# Antibody mutations at a helical surface of a DUF2384 protein

A methionine on one helix of the target, the DUF2384 domain-containing protein from Dyella solisilvae, lay among the light-chain side chains of the starting antibody Fv. The surrounding site mixed nonpolar and charged residues. All structures and binding outcomes were computed, and none was measured.

Target sequence: MPHQNEFPSTDFARKARSPMADLDRVILAASEVALDRRKVMEWLEEPLAAFRGKTPLQLVAEGQADDLLAYIASVESGFVG

Starting Fv: VH: QVQLVQSGAEVKKPGSSVKVSCKASGGSIRDYRISWVRQAPGQGLEWMGWIIPILRLTNYAQKFQGRVIITADESSNTAYMELNSLKSEDTAVYYCAKTRLKTRGGVISLRNTEDDIWGQGTMVTVSS VL: DIVLTQTPLSLPVSLGDQASISCRSSQSELYDPEFGLVHWYLQKPGQSPKLLIYKNSNRASGVPDRFSGSGSGTDFTLKISRVEAEDLGVYFCSQDVLGLVITFGAGTKLELK

The two are predicted to dock like this:
Amino acid sequence: MPHQNEFPSTDFARKARSPMADLDRVILAASEVALDRRKVMEWLEEPLAAFRGKTPLQLVAEGQADDLLAYIASVESGFVG
Amino acid sequence: QVQLVQSGAEVKKPGSSVKVSCKASGGSIRDYRISWVRQAPGQGLEWMGWIIPILRLTNYAQKFQGRVIITADESSNTAYMELNSLKSEDTAVYYCAKTRLKTRGGVISLRNTEDDIWGQGTMVTVSS
Amino acid sequence: DIVLTQTPLSLPVSLGDQASISCRSSQSELYDPEFGLVHWYLQKPGQSPKLLIYKNSNRASGVPDRFSGSGSGTDFTLKISRVEAEDLGVYFCSQDVLGLVITFGAGTKLELK
Repeated sequence: MPHQNEFPSTDFARKARSPMADLDRVILAASEVALDRRKVMEWLEEPLAAFRGKTPLQLVAEGQADDLLAYIASVESGFVG
Repeated sequence: QVQLVQSGAEVKKPGSSVKVSCKASGGSIRDYRISWVRQAPGQGLEWMGWIIPILRLTNYAQKFQGRVIITADESSNTAYMELNSLKSEDTAVYYCAKTRLKTRGGVISLRNTEDDIWGQGTMVTVSS
Repeated sequence: DIVLTQTPLSLPVSLGDQASISCRSSQSELYDPEFGLVHWYLQKPGQSPKLLIYKNSNRASGVPDRFSGSGSGTDFTLKISRVEAEDLGVYFCSQDVLGLVITFGAGTKLELK
């Protein structure tokens, strides 16, 4: 793994927000709090009360991946799934 | 059974826009994912994007982001695909396709289903 | 972006032959092996594509059992146990990553020798 910050965070966030790039970020973050990748995949379609019943996949498709990542970080020590 | 009927062929000049319609009969488009796929003459299939009307959710292929607008009008049971700033490379047959949305525990899944049905296609020719 | 590589691009057959078409995905290891489902379509001359196989191995309604799909990870296969004249046309694999990104292979033309 390279040292850190493999992309300029500001430039990348402004230029290259695609659903696939956002999905990758969400899966990686969720995988750090979950031991089972399949559970992460299933969680992607689980409605989240914190987002008025929207699923992680819906949030990514709507361009709200950053909010979802913040949510994951906020519950990391408590493991949501 | 839901059927998809698309608007007729169009000839457009470079720089203009085209809006192709996709009218469903035999069921509401509200409950489906409506995808748009194009095929240039003699070429393969290229996904452009989709809409899920009941979720008010759209998603576009990165290549078309900024040029394509996909909408749905539930009152006329019609989906639309508008492609702007046309170039000769946009000459293609444009298809709409519907995929039935599955639910799991009351939640609509984005997964594909076995009832994938395609419209007849709309030829769009871009030439000066 | 995900690229699907189909092989062969052209597959000449005699009626009654078994046919096999390969589709390989460039999807990242992040989605492997239980992620990134592959679908198969047949487009006959002058027609819209028709779904044959969805989610790797499930036959769509009305599709004969001589069609089968298999695969895992990044390598997927469509097989036709006994080719009939109605099976001729272009076969496309498609990958649907949880509905977020849908992509197609370049196609394989199944044609008579």

Residues were numbered sequentially along each chain, not by an antibody scheme. Light-chain Tyr31, Val97 and Val101 gathered around that methionine, target Met20, while heavy-chain CDR-H3 reached target Glu45 and Pro47. Each design was built on and compared with the current lead, initially the starting Fv.

## The Met41–Glu45 stretch

Mutating heavy-chain serine 109 to proline likely made a poorer binder than the current lead. The serine, in CDR-H3, had formed a hydrogen bond with target Glu45, and the mutant could not be placed reliably on the target. Proline has neither a hydroxyl nor a backbone NH, so it probably removed that bond and may also have constrained the loop.

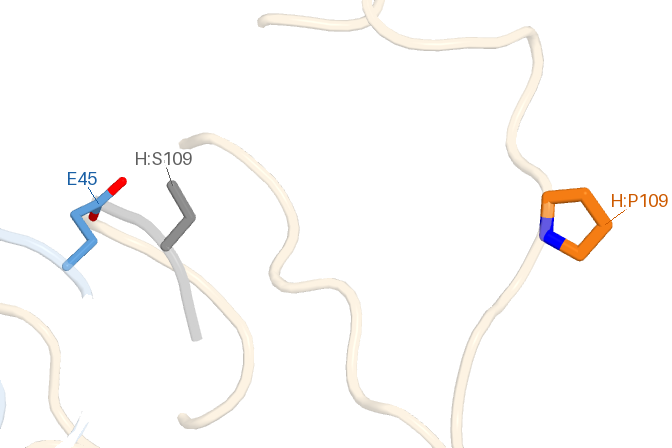
Heavy-chain serine 109 to proline near target Glu45, overlaid on the earlier pose, with the old side chain gray, the new one orange and target residues blue. In every panel, a dashed line is a polar contact in that particular model; the text follows the consensus of the predictions, so the two can differ.

Compared with the current lead, the design carrying heavy-chain asparagine 112 to phenylalanine and light-chain phenylalanine 35 to tyrosine showed a predicted gain in affinity. Position 112, in CDR-H3, had no persistent target contact in either form. In CDR-L1, Phe35 had rested against target Met41 and Leu44, whereas Tyr35 retained only Met41. Heavy-chain Gln62 newly reached target Ser18, and light-chain Leu100 reached target Pro19. Neither mutation could be credited alone, and both were carried forward.

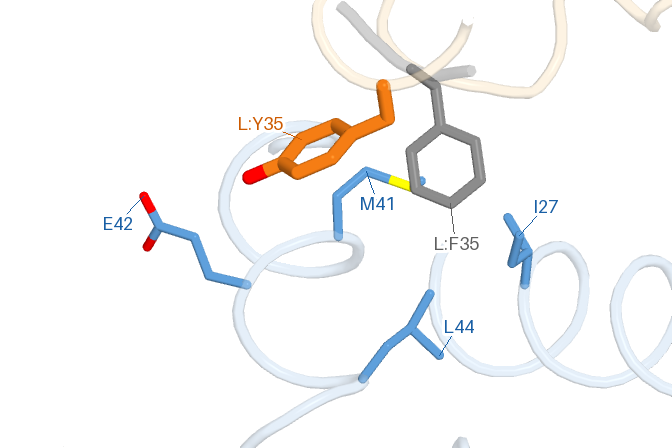
Light-chain phenylalanine 35 to tyrosine, with target Ile27, Met41, Glu42 and Leu44.

Light-chain leucine 98 to tryptophan, evaluated against the target, gave a predicted loss in affinity. The larger CDR-L3 side chain kept the leucine's contacts with target Met41 and Leu57 and added Leu44, while heavy-chain Arg104 gained a salt bridge to target Glu45. However, light-chain Tyr35 lost target Met41 and light-chain Leu100 lost target Pro19, suggesting that the indole displaced its neighbors.

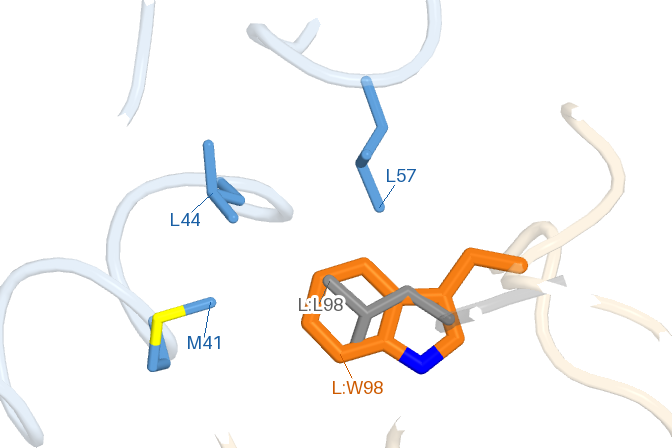
Light-chain leucine 98 to tryptophan, with target Met41, Leu44 and Leu57.

## The light-chain contact loops and nearby CDR positions

Together, heavy-chain isoleucine 52 to valine and threonine 99 to aspartate sharply lowered predicted binding. Neither original residue, in CDR-H2 and CDR-H3 respectively, had touched the target consistently, yet the design yielded no dependable model of the complex. An effect on loop support was plausible, although this design could not separate the two mutations.

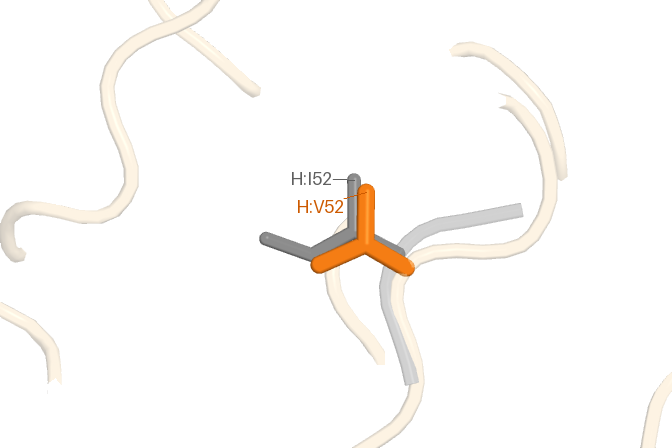
Heavy-chain isoleucine 52 to valine, with no target residue close enough to be drawn.

Changing light-chain leucine 37 to proline likely produced a far better binder than the current lead. Neither side chain made a lasting target contact. Elsewhere, heavy-chain Gln62 gained packing and a backbone hydrogen bond with target Ala16, and heavy-chain Arg104 paired with target Glu42, although light-chain Leu100 lost target Val60. Proline restricts backbone rotation and may have held CDR-L1 in a favorable shape. This design became the current lead.

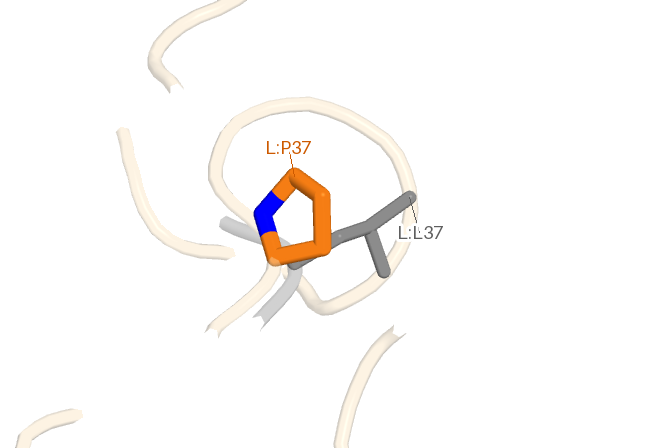
Light-chain leucine 37 to proline, with no target residue within drawing range.

Relative to the current lead, the design with light-chain leucine 100 to aspartate showed a large loss of predicted affinity. The CDR-L3 leucine had nestled among target Pro19, Leu23, Leu57 and Ala61, and no reliable binding mode was found without it. These nonpolar residues offered little to compensate a carboxylate for leaving water, which probably explained the loss.

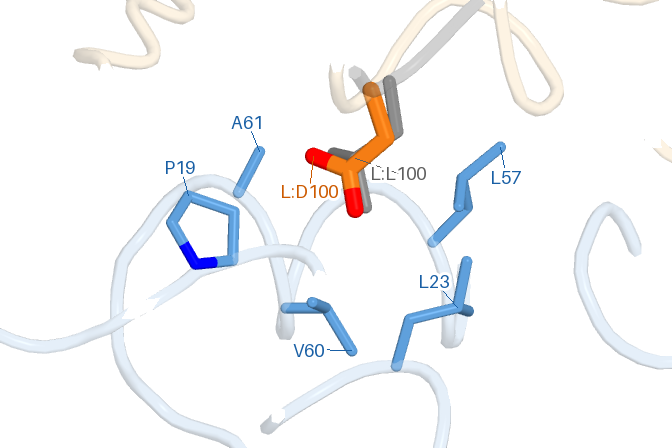
Light-chain leucine 100 to aspartate, overlaid on the earlier pose, with target Pro19, Leu23, Leu57, Val60 and Ala61.

For light-chain tyrosine 35 to leucine, the prediction was a large drop in affinity. In the current lead, the tyrosine lay against target Met41 and Glu42 and donated a hydrogen bond to the latter. Leucine kept only Met41, and heavy-chain contacts with target Ala16, Pro19 and Gln58 also disappeared. The position seemed to suit a ring bearing a polar tip, though the contributions of ring and hydroxyl were not separated.

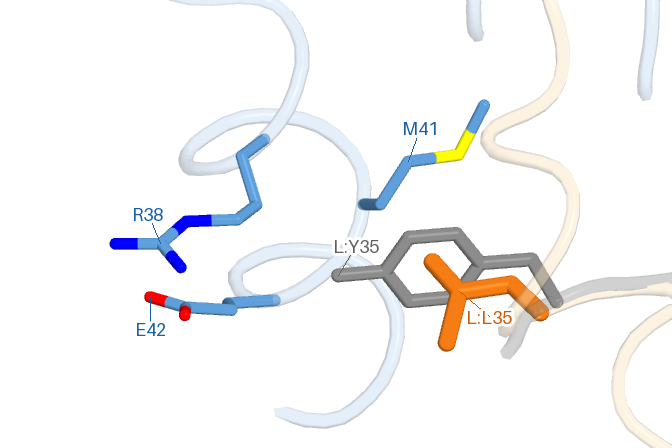
Light-chain tyrosine 35 to leucine, with target Arg38, Met41 and Glu42.

## The CDR-H2, CDR-L1 and CDR-H3 margins

Combining heavy-chain leucine 57 to phenylalanine with heavy-chain serine 109 to phenylalanine greatly weakened predicted binding. The CDR-H2 leucine had covered target Gln58, Ala61 and Glu62, the serine had bonded to target Glu45, and the double mutant had no trustworthy pose. Either ring may have been too bulky, and the one at 109 could not replace the serine hydroxyl.

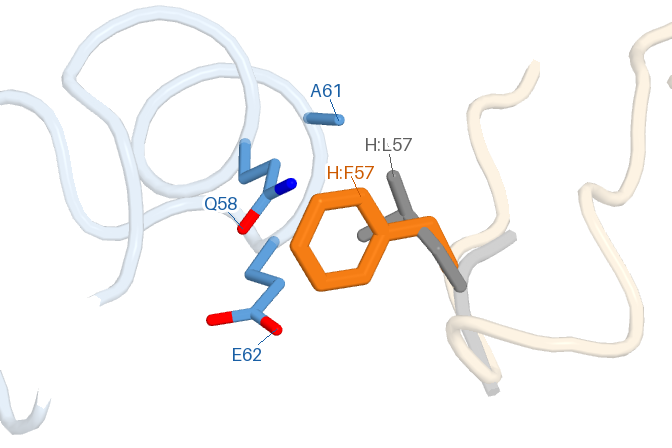
Heavy-chain leucine 57 to phenylalanine, overlaid on the earlier pose, with target Gln58, Ala61 and Glu62.

With light-chain glutamate 29 to tyrosine and glutamate 34 to tyrosine, the Fv was likely a poorer binder than the current lead. Glu29 had only grazed target Arg37, whereas Tyr29 met target Met20 and Ile27, formed a hydrogen bond with Asp24 and made a backbone hydrogen bond with Arg37. Glu34 had formed a salt bridge with target Arg38, despite lying near the like-charged Glu42, and Tyr34 made no stable contact. Heavy-chain Arg104 and Arg111 also lost their salt bridges to target Glu42. The lost charge pairs may have outweighed the new packing.

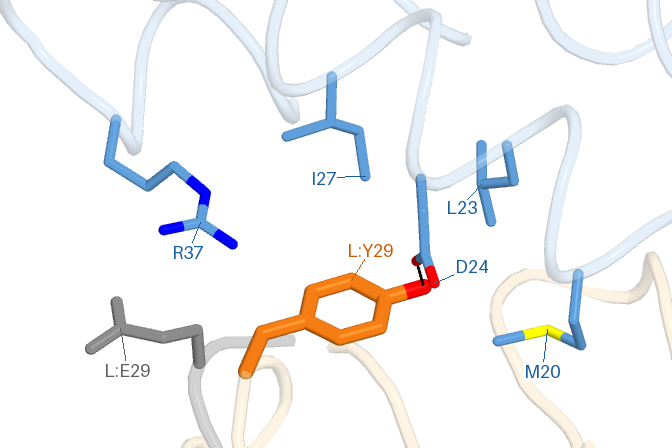
Light-chain glutamate 29 to tyrosine, with target Met20, Leu23, Asp24, Ile27 and Arg37.

Against the current lead, the design bearing heavy-chain asparagine 59 to tyrosine and serine 109 to asparagine showed a steep decline in computed affinity. In CDR-H2, Tyr59 contacted the same target residues as the asparagine, Pro19 and Ala61. Asn109 only brushed target Glu45, without the serine's hydrogen bond, and heavy-chain contacts with target Ala16, Glu42 and Gln58 were lost. The missing bond was a plausible cause, but the tyrosine could not be excluded.

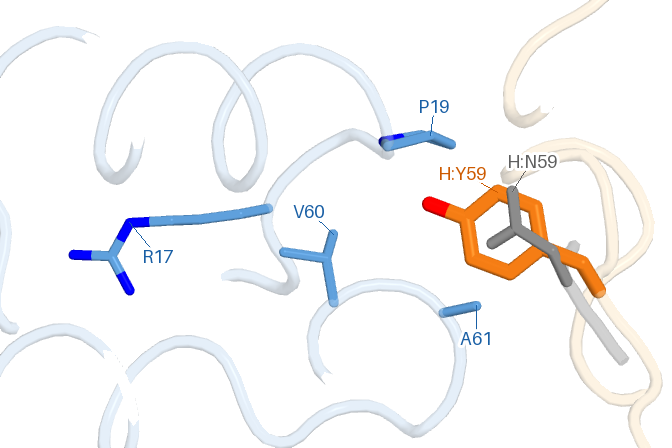
Heavy-chain asparagine 59 to tyrosine, with target Arg17, Pro19, Val60 and Ala61.

Heavy-chain serine 109 to arginine, assessed alone, gave a large predicted loss in affinity. The serine's hydrogen bond to target Glu45 gave way to a complex that could not be modelled with confidence. Although arginine complements glutamate in charge, this result and the other replacements suggested that the position needed a small donor at close range.

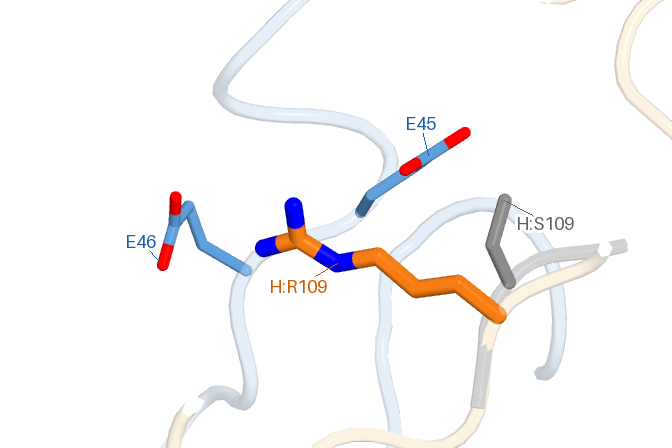
Heavy-chain serine 109 to arginine, with target Glu45 and Glu46.

At the adjacent position, heavy-chain isoleucine 108 to serine strongly reduced predicted binding. The isoleucine had made only marginal contact with target Glu45, yet the serine design had no well-defined placement. So small a contact hardly explained the result, and the branched nonpolar side chain may instead have supported CDR-H3.

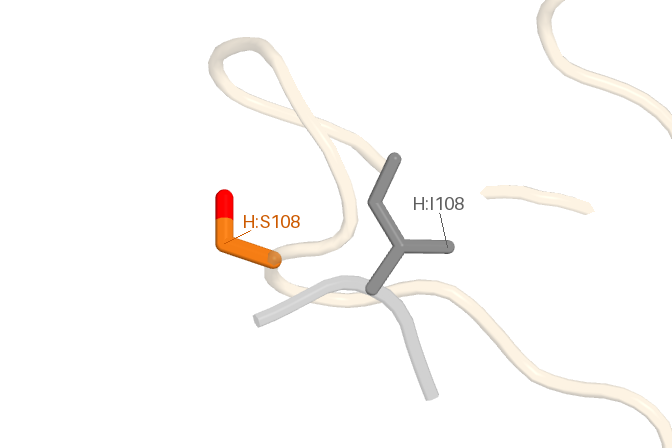
Heavy-chain isoleucine 108 to serine, overlaid on the earlier pose, with no target residue near enough to be drawn.

## CDR positions behind the contact surface

Light-chain asparagine 56 to valine likely made a better binder than the current lead. This CDR-L2 position had no sustained target contact before or after, and the only new contact joined light-chain Leu98 to target Leu44. The benefit was presumably indirect, and the contacts did not establish its cause. The mutation was retained in the current lead.

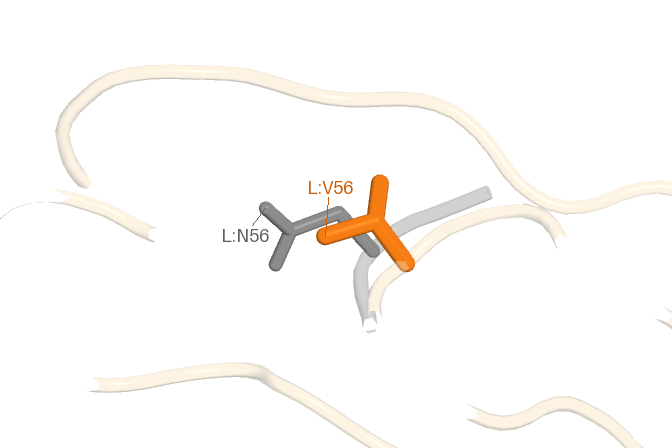
Light-chain asparagine 56 to valine, with no target residue close enough to be drawn.

In comparison with the current lead, the design carrying heavy-chain aspartate 115 to leucine showed a large loss of modelled affinity. Neither residue engaged the target. Heavy-chain Leu110 gained a backbone hydrogen bond to target Glu45, heavy-chain Gln62 lost target Arg17, and light-chain Leu98 traded target Leu44 for Leu23 and Met41. These shifts gave no clear explanation, although the aspartate may have helped organize the base of CDR-H3.

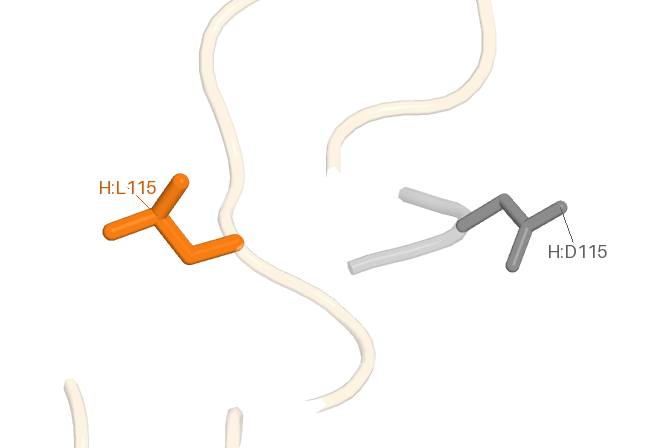
Heavy-chain aspartate 115 to leucine, with the earlier binder overlaid on the new pose and no target residue within drawing range.

Heavy-chain threonine 99 to aspartate, now on its own, gave a large fall in predicted affinity. The position remained out of steady contact, but heavy-chain Asn59, Gln62 and Arg111 lost interactions with target Pro19, Ala16 and Glu42, respectively. A charge at the start of CDR-H3 may have disturbed the loop. It could also have accounted for the earlier result with heavy-chain Val52, whose own effect remained unknown.

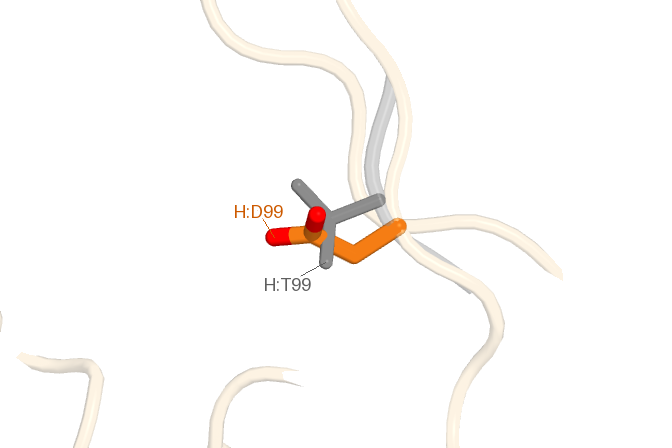
Heavy-chain threonine 99 to aspartate, with no target residue near enough to be drawn.

Paired with light-chain glycine 36 to methionine, heavy-chain aspartate 115 to leucine lowered predicted binding. Neither position held a target contact before or after. Gains included a salt bridge from light-chain Asp32 to target Arg38 and packing of heavy-chain Val107 on target Thr55, while heavy-chain contacts with target Ala16, Arg17 and Ala61 were lost. The decline was smaller than with Leu115 alone, so the methionine may have partly compensated.

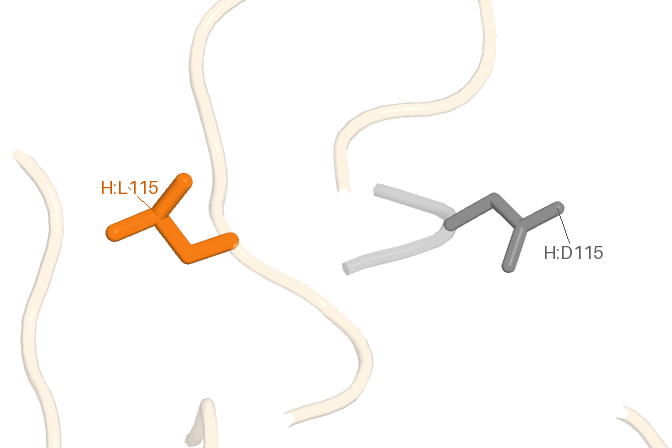
Heavy-chain aspartate 115 to leucine in the double mutant, with the earlier binder overlaid on the new pose and no target residue close enough to be drawn.

Shortening heavy-chain glutamate 114 to aspartate likely left a poorer binder than the current lead. Neither CDR-H3 side chain contacted the target consistently. Hydrogen bonds appeared elsewhere with target Arg17, Ser18 and Glu45, but heavy-chain Arg111 no longer packed against Glu45, nor light-chain Leu98 against target Leu44. Because charge was conserved, side-chain length may have mattered to the loop's shape.

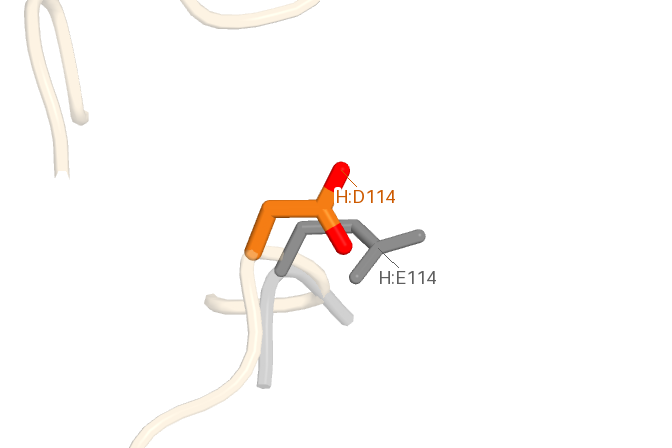
Heavy-chain glutamate 114 to aspartate, with no target residue within drawing range.

## The complete interface

The best design carried heavy-chain asparagine 112 to phenylalanine, together with light-chain phenylalanine 35 to tyrosine, leucine 37 to proline and asparagine 56 to valine. It was predicted to bind far better than the starting Fv, with a confidently modelled interface.

Final Fv: VH: QVQLVQSGAEVKKPGSSVKVSCKASGGSIRDYRISWVRQAPGQGLEWMGWIIPILRLTNYAQKFQGRVIITADESSNTAYMELNSLKSEDTAVYYCAKTRLKTRGGVISLRFTEDDIWGQGTMVTVSS VL: DIVLTQTPLSLPVSLGDQASISCRSSQSELYDPEYGPVHWYLQKPGQSPKLLIYKVSNRASGVPDRFSGSGSGTDFTLKISRVEAEDLGVYFCSQDVLGLVITFGAGTKLELK

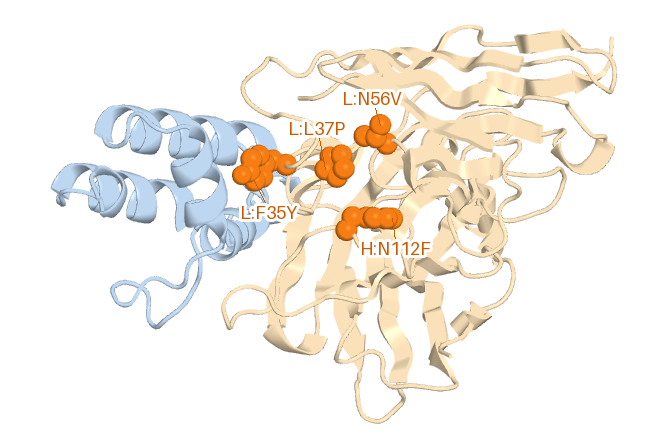
The whole final complex, with the target pale blue, the binder pale orange and side chains differing from the start as orange spheres.

The predictions favored aliphatic CDR-L3 side chains on the target's nonpolar surface, with light-chain Leu100 against Pro19, Leu23, Leu57 and Ala61, and light-chain Leu98 against Leu44 and Leu57. Light-chain Tyr31, Val97 and Val101 covered target Met20, and heavy-chain Leu57 and Asn59 flanked target Ala61, although none of these was varied alone.

Target Glu42 and Glu45 were best served by hydroxyls at light-chain Tyr35 and heavy-chain Ser109, accompanied by salt bridges from heavy-chain Arg104 and Arg111. Away from direct contact, the predictions favored light-chain Pro37 and Val56, and keeping heavy-chain Thr99, Ile108, Glu114 and Asp115. They disfavored a negative charge at light-chain 100, tryptophan at light-chain 98, leucine at light-chain 35, and every design that replaced heavy-chain Ser109.